The target is a regulatory protein from an unclassified Oscillospiraceae bacterium, or possibly one domain of that protein.

Target sequence: MASEFIDIGFGNIAQASRIICVAAAESSPVRRMMQDSKDRGTLVDCCAGKKCKSVIVTDSGLVLTSALSTSDIKEMLG

Its binding site spans strands, loops and a helix, mixing hydrophobic side chains with charged ones. The binder is a nanobody, numbered sequentially rather than by an antibody scheme.

Starting nanobody: QVQLQESGGGLVQPGGSLRLSCAASGTDIGEHLMGWYRQAPGKERELVASIAANGRTRYAESVEGRFTISRDNVKNTLYLQMNSLKPEDTAMYYCRDKIEGSWGQGTQVTVSS

Co-folded model of the target and the binder:
Amino acid sequence: MASEFIDIGFGNIAQASRIICVAAAESSPVRRMMQDSKDRGTLVDCCAGKKCKSVIVTDSGLVLTSALSTSDIKEMLG
Amino acid sequence: QVQLQESGGGLVQPGGSLRLSCAASGTDIGEHLMGWYRQAPGKERELVASIAANGRTRYAESVEGRFTISRDNVKNTLYLQMNSLKPEDTAMYYCRDKIEGSWGQGTQVTVSS
Repeated sequence: MASEFIDIGFGNIAQASRIICVAAAESSPVRRMMQDSKDRGTLVDCCAGKKCKSVIVTDSGLVLTSALSTSDIKEMLG
Repeated sequence: QVQLQESGGGLVQPGGSLRLSCAASGTDIGEHLMGWYRQAPGKERELVASIAANGRTRYAESVEGRFTISRDNVKNTLYLQMNSLKPEDTAMYYCRDKIEGSWGQGTQVTVSS
């Protein structure tokens, strides 16, 4: 069983049960969502200067960015 | 670019041990989430073990207690110590840098009496 927290890159962790969706960062709708979240102050950038590959939407409205692919994130969720 | 080269595979009897190595270049494995995966014939590639930048490890249930992932940041090399090997551990084993999305070419492990 995966732990209740998952590693989303560079030592950052997220609570698996609070994740609503995981989406690829390159699509236009997702990039718009990222910008909207950044403007509201709810974007948490966990990419550490590497290309962001995925976006993780949480049930609190925080949006996390990760350098891990969507497949790598989904793999940890089970 | 990023290159990962696995070694240390081979033929071993049940109950035996092997240590796999993955020499990395073009990437700093000490800062990346790294993993060992395996693929048996006719099956999909599956995660075996991972190690995060902070040293936190995770293991597939089928190998927990028997396998240990580690790395040497000076040599930029990832390891998988495999103990108490079983025939079901037979597979091609791959090293992956999960930040870069890079794969090695694999090393074969065969556990057979």

All structures and binding outcomes here come from prediction, not experiment.

Of the nanobody's three binding loops, CDR1 initially touches target Leu68, CDR2 touches target Met76, and CDR3 packs against target Phe10 and Ala67 while pairing with nearby charges. Each variant is built from the best design so far, the incumbent, and compared with it. Mutations carry forward only when a variant takes over.

## Positions 33 and 96

Binder Leu33 rests against target Leu68, and binder Arg96 forms a salt bridge with target Asp72. Does L33E+R96S make the nanobody less effective at binding?

Yes, the prediction is worse, and the variant cannot be placed reliably. Putting a charge against a hydrophobic residue and removing a salt bridge could each be responsible.

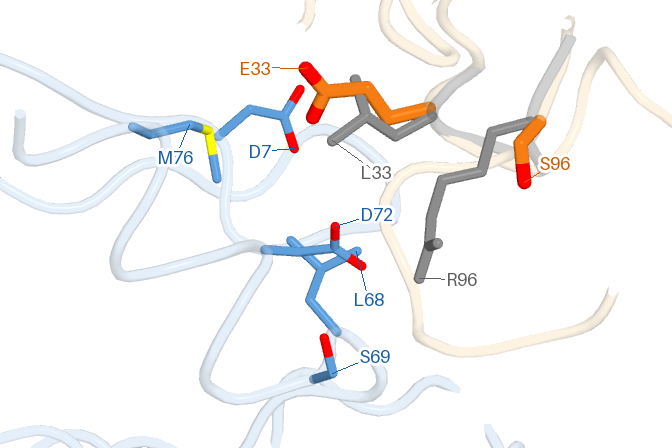
L33E+R96S laid onto the incumbent's pose, with old side chains in gray, new ones in orange, and target residues, including Leu68 and Asp72, in blue. The close-ups each come from a single predicted structure, whose polar contacts are dashed; the text follows the consensus of the predictions, so the two can differ.

## Positions 56 and 100

Binder Arg56 grazes target Phe5 and Ile13, while binder Glu100 pairs with target Lys50. How is binding affected by R56S+E100Q?

Negatively, in the model, and no dependable pose emerges. Glutamine lacks the charge for a salt bridge, a plausible cost, though R56S may contribute.

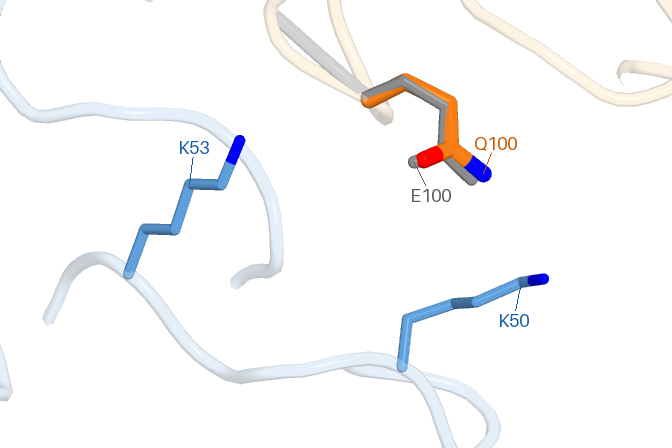
E100Q beside target Lys50 and Lys53.

## Positions 52 and 98

Binder Ala52 just reaches target Asp7. Binder Lys98 lies against target Asp72 and forms a salt bridge with target Glu75. Is the effect of A52G+K98A on affinity positive, negative or null?

Positive, by prediction, and this becomes the incumbent. Binder Ala98 still touches target Asp72, and binder Ala53 gains contact with target Phe10. Target Glu75 loses both the salt bridge and a hydrogen bond from binder Tyr37. Smaller side chains may let the loops settle better, but neither mutation is tested alone.

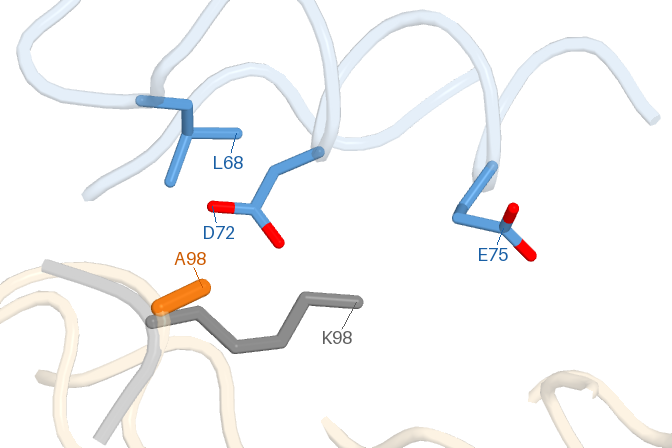
K98A with target Leu68, Asp72 and Glu75.

## Back to 56 and 100

Binder Arg56 now hydrogen-bonds to the backbone of target Phe5, and binder Glu100 still pairs with target Lys50. Does R56D+E100L weaken binding?

Yes, predicted binding is far worse, with no trustworthy pose. Leucine cannot keep the salt bridge, and aspartate probably suits the target's hydrophobic Phe5 and Ile13 poorly.

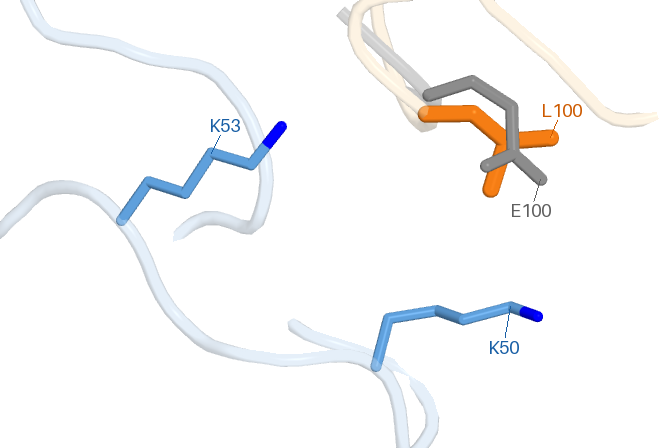
E100L beside target Lys50 and Lys53.

## Positions 31 and 101

Binder Glu31 and Gly101 only brush target Phe10 and Lys53, respectively. What does E31L+G101D do to binding?

Not much, according to the prediction, so the incumbent stays. Both new residues remain at the fringe. Binder His32 gains contact with target Phe10, while binder Ala98 loses target Asp72.

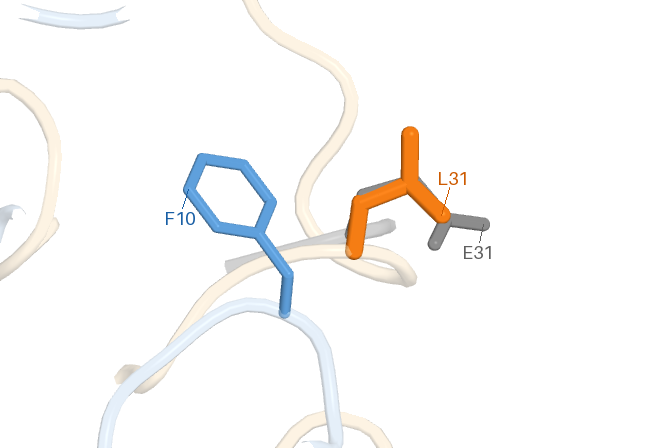
E31L near target Phe10.

## Positions 32, 50 and 56

Binder His32 and Ser50 lightly touch target Phe10 and Met76, respectively, and binder Arg56 bonds to the backbone of target Phe5. Is H32T+S50F+R56K good, bad or neutral for affinity?

Very bad, as modelled, with no reliable placement. Phenylalanine may be too bulky at position 50, and lysine may miss arginine's hydrogen bond, but the effects cannot be separated.

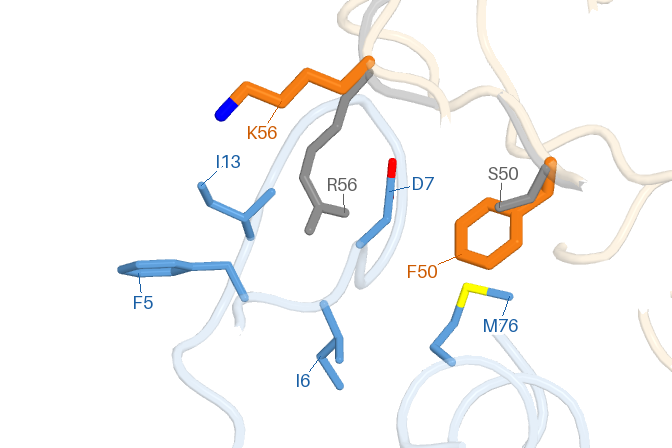
S50F+R56K laid onto the incumbent's pose near target Phe5, Ile13 and Met76.

## Positions 58 and 101

Binder Arg58 forms a salt bridge with target Glu4 and touches target Met76, also hydrogen-bonding to its backbone. Binder Gly101 hardly reaches target Lys53. Does R58K+G101E leave the binder less effective?

No, it is predicted to be far more effective and becomes the incumbent. Binder Glu101 packs against target Lys53 and forms a salt bridge with it, despite the like charge of target Asp72 nearby. Binder Lys58 keeps both partners but loses the hydrogen bond, and binder Asn54 picks up target Gly11. Glutamate may reach where the earlier, shorter aspartate could not, although R58K could share the credit.

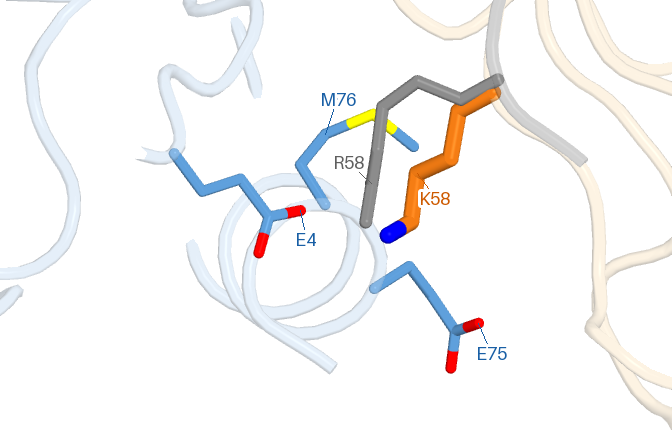
R58K with target Glu4, Glu75 and Met76.

## Positions 54, 98 and 99

Binder Asn54 hydrogen-bonds to the backbone of target Gly11, and binder Ala98 touches target Asp72. Binder Ile99 nestles against target Phe10 and Leu68, with a backbone hydrogen bond to target Lys53. How does binding respond to N54W+A98N+I99Y?

Very negatively in the prediction, which finds no convincing pose. All three side chains grow, so crowding is a likely cause.

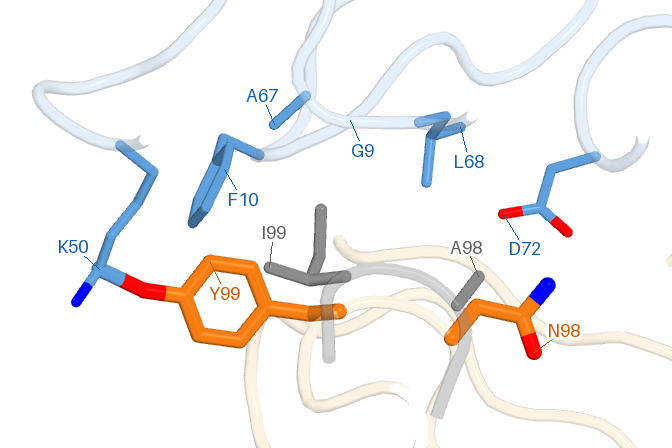
A98N+I99Y among target Phe10, Leu68 and Asp72.

## Positions 31, 33 and 56

Binder Leu33 contacts target Asp7, Leu68 and Met76. Binder Glu31 skims target Phe10, and binder Arg56 now only grazes target Phe5 and Ile13. Is the effect of E31D+L33F+R56I positive, negative or null?

Strongly negative for predicted affinity. Binder Phe33 keeps the same partners and binder Asp31 packs against target Phe10, while binder Asn54 loses its hydrogen bond. These contacts do not explain so large a drop.

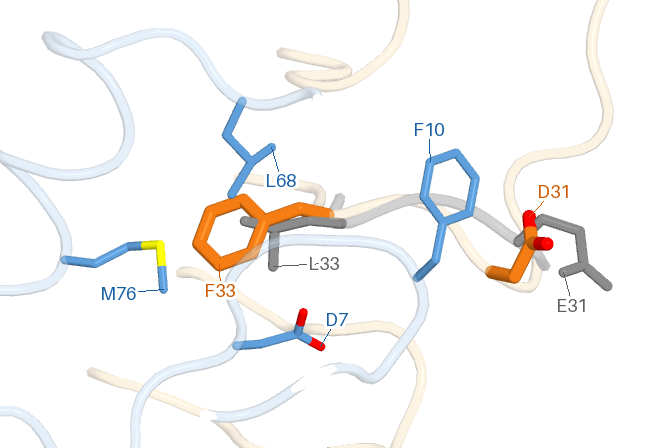
E31D+L33F with target Asp7, Phe10, Leu68 and Met76.

## Positions 99 and 100

Binder Ile99 sits against target Phe10 and Leu68, and binder Glu100 pairs with target Lys50. Does I99N+E100D impair binding?

Yes, severely, in the model. Binder Asp100 keeps the salt bridge, but binder Asn99 retains only target Phe10, losing target Leu68 and the backbone bond to target Lys53. A polar side chain probably fits this hydrophobic patch badly.

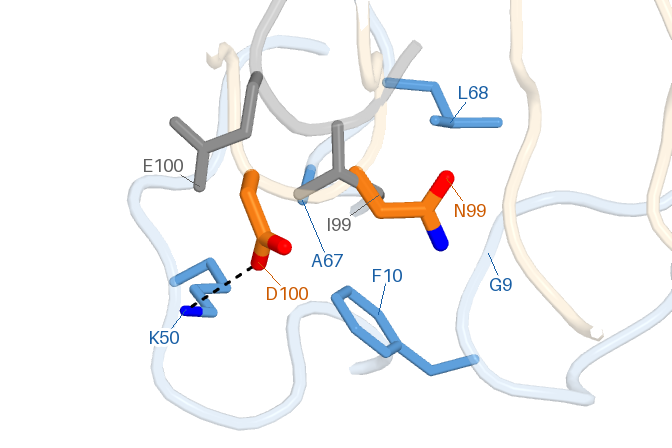
I99N+E100D with target Phe10, Lys50 and Leu68.

## Positions 54 and 56

Binder Asn54 bonds to target Gly11, while binder Arg56 makes little contact with target Phe5 and Ile13. How is binding affected by N54S+R56F?

Negatively, the prediction says. Yet binder Ser54 hydrogen-bonds to target Asp7, and binder Phe56 packs against target Phe5 and Ile13. The bond to target Gly11 is gone, but the contacts offer no clear explanation.

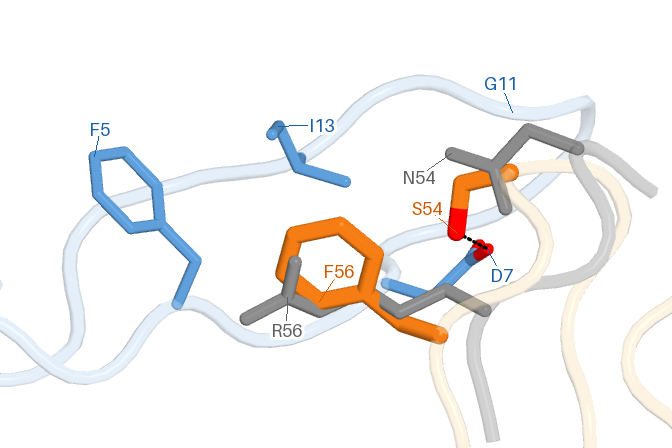
N54S+R56F with target Phe5, Asp7, Gly11 and Ile13.

## Positions 31, 33 and 53

Target Phe10 is brushed by binder Glu31 and contacted more fully by binder Ala53. Binder Leu33 touches target Asp7, Leu68 and Met76. Does E31Q+L33V+A53I raise affinity, lower it or leave it alone?

Predicted affinity falls sharply, and the pose is uncertain. Valine may be too short to replace leucine, while isoleucine may crowd target Phe10.

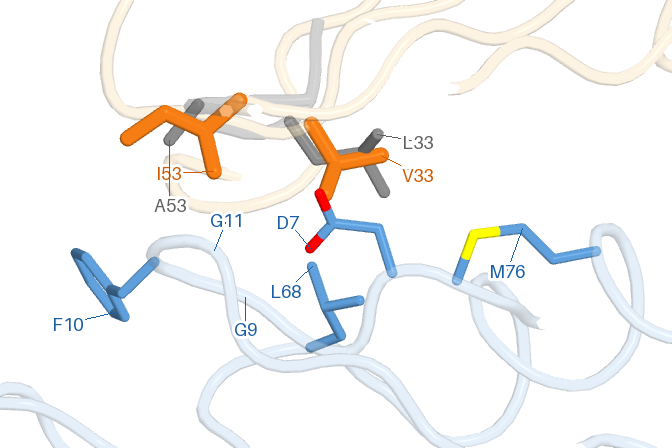
L33V+A53I near target Phe10, Leu68 and Met76.

## Positions 31 and 98

Binder Glu31 skirts target Phe10, and binder Ala98 rests on target Asp72. Does E31T+A98G make the binder less effective?

Yes, much less, by prediction. Binder Thr31 stays peripheral, binder Gly98 makes only faint contacts, and binder Asn54 loses its hydrogen bond. Glycine removes a methyl group and may loosen CDR3.

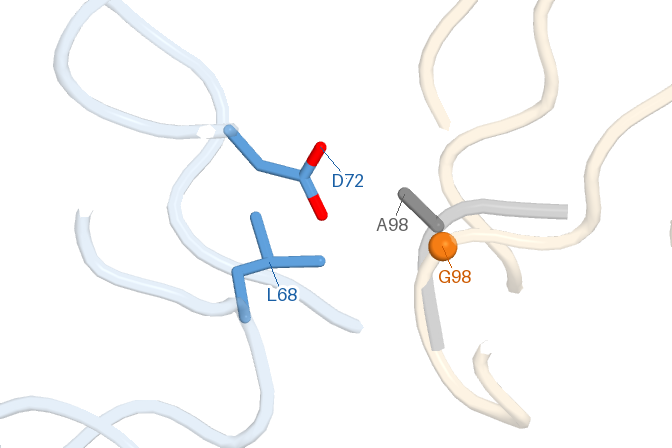
A98G beside target Leu68 and Asp72.

## Positions 52, 54 and 56

Binder Gly52 scarcely meets target Asp7, binder Asn54 bonds to target Gly11, and binder Arg56 grazes target Phe5 and Ile13. How does G52A+N54S+R56F affect binding?

Positively, as computed, making this the incumbent. The binder's Ala52 packs against target Asp7, and its Ala53 and Ser54 hydrogen-bond to that same residue. Binder Phe56 covers target Phe5, Ile6 and Ile13, while binder Ala98 trades target Asp72 for a backbone bond to target Lys53.

N54S+R56F alone loses to the same incumbent, so restoring Ala52 makes the difference in this setting. Its methyl group may fill a gap or steady CDR2.

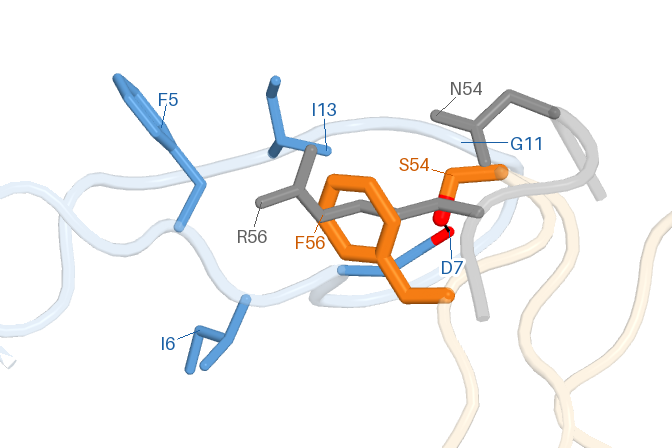
N54S+R56F with target Phe5, Ile6, Asp7 and Ile13.

## Positions 56 and 99

Binder Phe56 lies on target Phe5, Ile6 and Ile13, and binder Ile99 on target Phe10, Lys50, Ala67 and Leu68. Is the effect of F56V+I99Q positive, negative or null?

Heavily negative in the model, with no credible pose. Shrinking one side chain and making the other polar probably weakens both hydrophobic contacts.

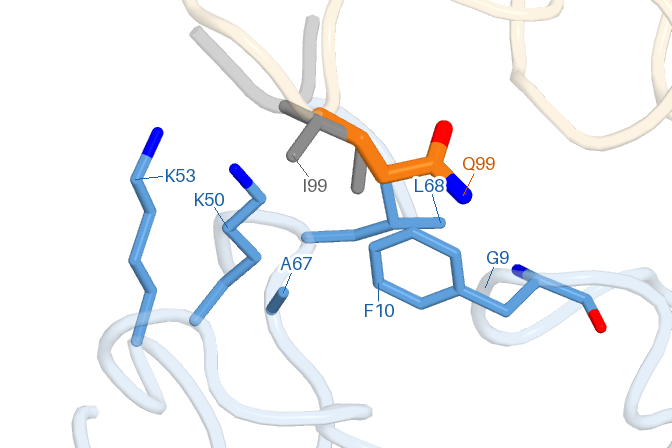
I99Q among target Phe10, Lys50, Ala67 and Leu68.

## Positions 98 and 99

Binder Ala98 and Ile99 both make backbone hydrogen bonds to target Lys53, and the isoleucine fills the patch around target Phe10. Does A98V+I99A reduce binding?

Yes, the predicted loss is large. Both bonds vanish. Binder Val98 reaches target Leu68 and Asp72, but binder Ala99 touches only target Gly9 and Phe10. Bulk at 98 apparently cannot replace bulk at 99.

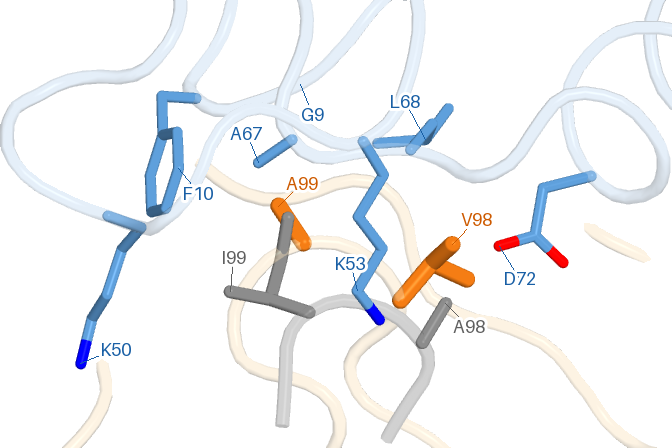
A98V+I99A with target Phe10, Lys53, Leu68 and Asp72.

## Positions 54 and 98

Binder Ser54 hydrogen-bonds to target Asp7, and binder Ala98 to target Lys53. How does binding fare with S54D+A98V?

Far worse, by prediction, with no reliable pose. The new aspartate would probably repel target Asp7, and valine may distort the fit of CDR3.

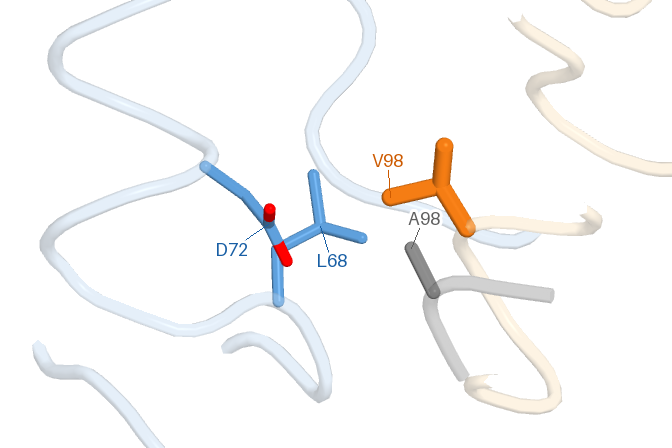
A98V beside target Leu68 and Asp72.

## What this target wants

The best design carries N54S+R56F+R58K+K98A+G101E. It is predicted to bind far better than the start, with a confidently modelled interface.

Final nanobody: QVQLQESGGGLVQPGGSLRLSCAASGTDIGEHLMGWYRQAPGKERELVASIAASGFTKYAESVEGRFTISRDNVKNTLYLQMNSLKPEDTAMYYCRDAIEESWGQGTQVTVSS

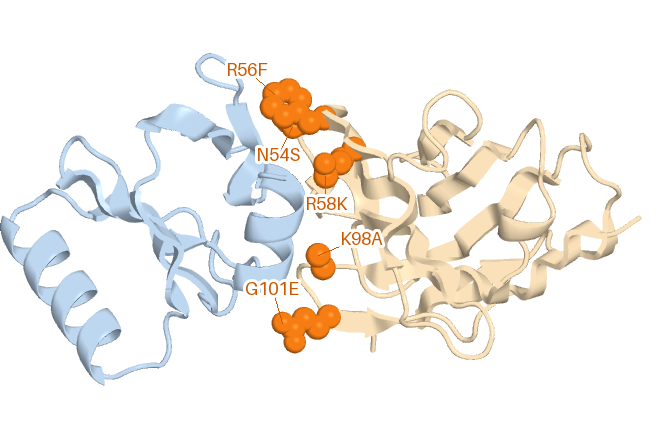
The final complex, with the target in pale blue, the binder in pale orange, and side chains that differ from the start as orange spheres.

The predictions favor hydrophobic side chains at three binder positions: Ile99 against target Phe10, Ala67 and Leu68; Leu33 against target Leu68 and Met76; and Phe56 against target Phe5, Ile6 and Ile13. The last comes as a package with small binder residues, Ala52, Ala53 and Ser54, gathered around target Asp7.

They also favor complementary charges, with binder Arg96, Glu100 and Glu101 meeting target Asp72, Lys50 and Lys53, respectively. Binder Lys58 and framework Leu47 rest against target Glu75, and alanine is the preferred size at binder position 98.

Because mutations come in groups, the warnings are inferences. On the binder, the predictions argue against replacing Ile99 or Leu33, removing the charge at 96 or 100, adding bulk at 50, 53 or 98, and placing acids at 54 or 56. Glycine also looks unfavorable at 98, and at 52 when Ser54 and Phe56 are present.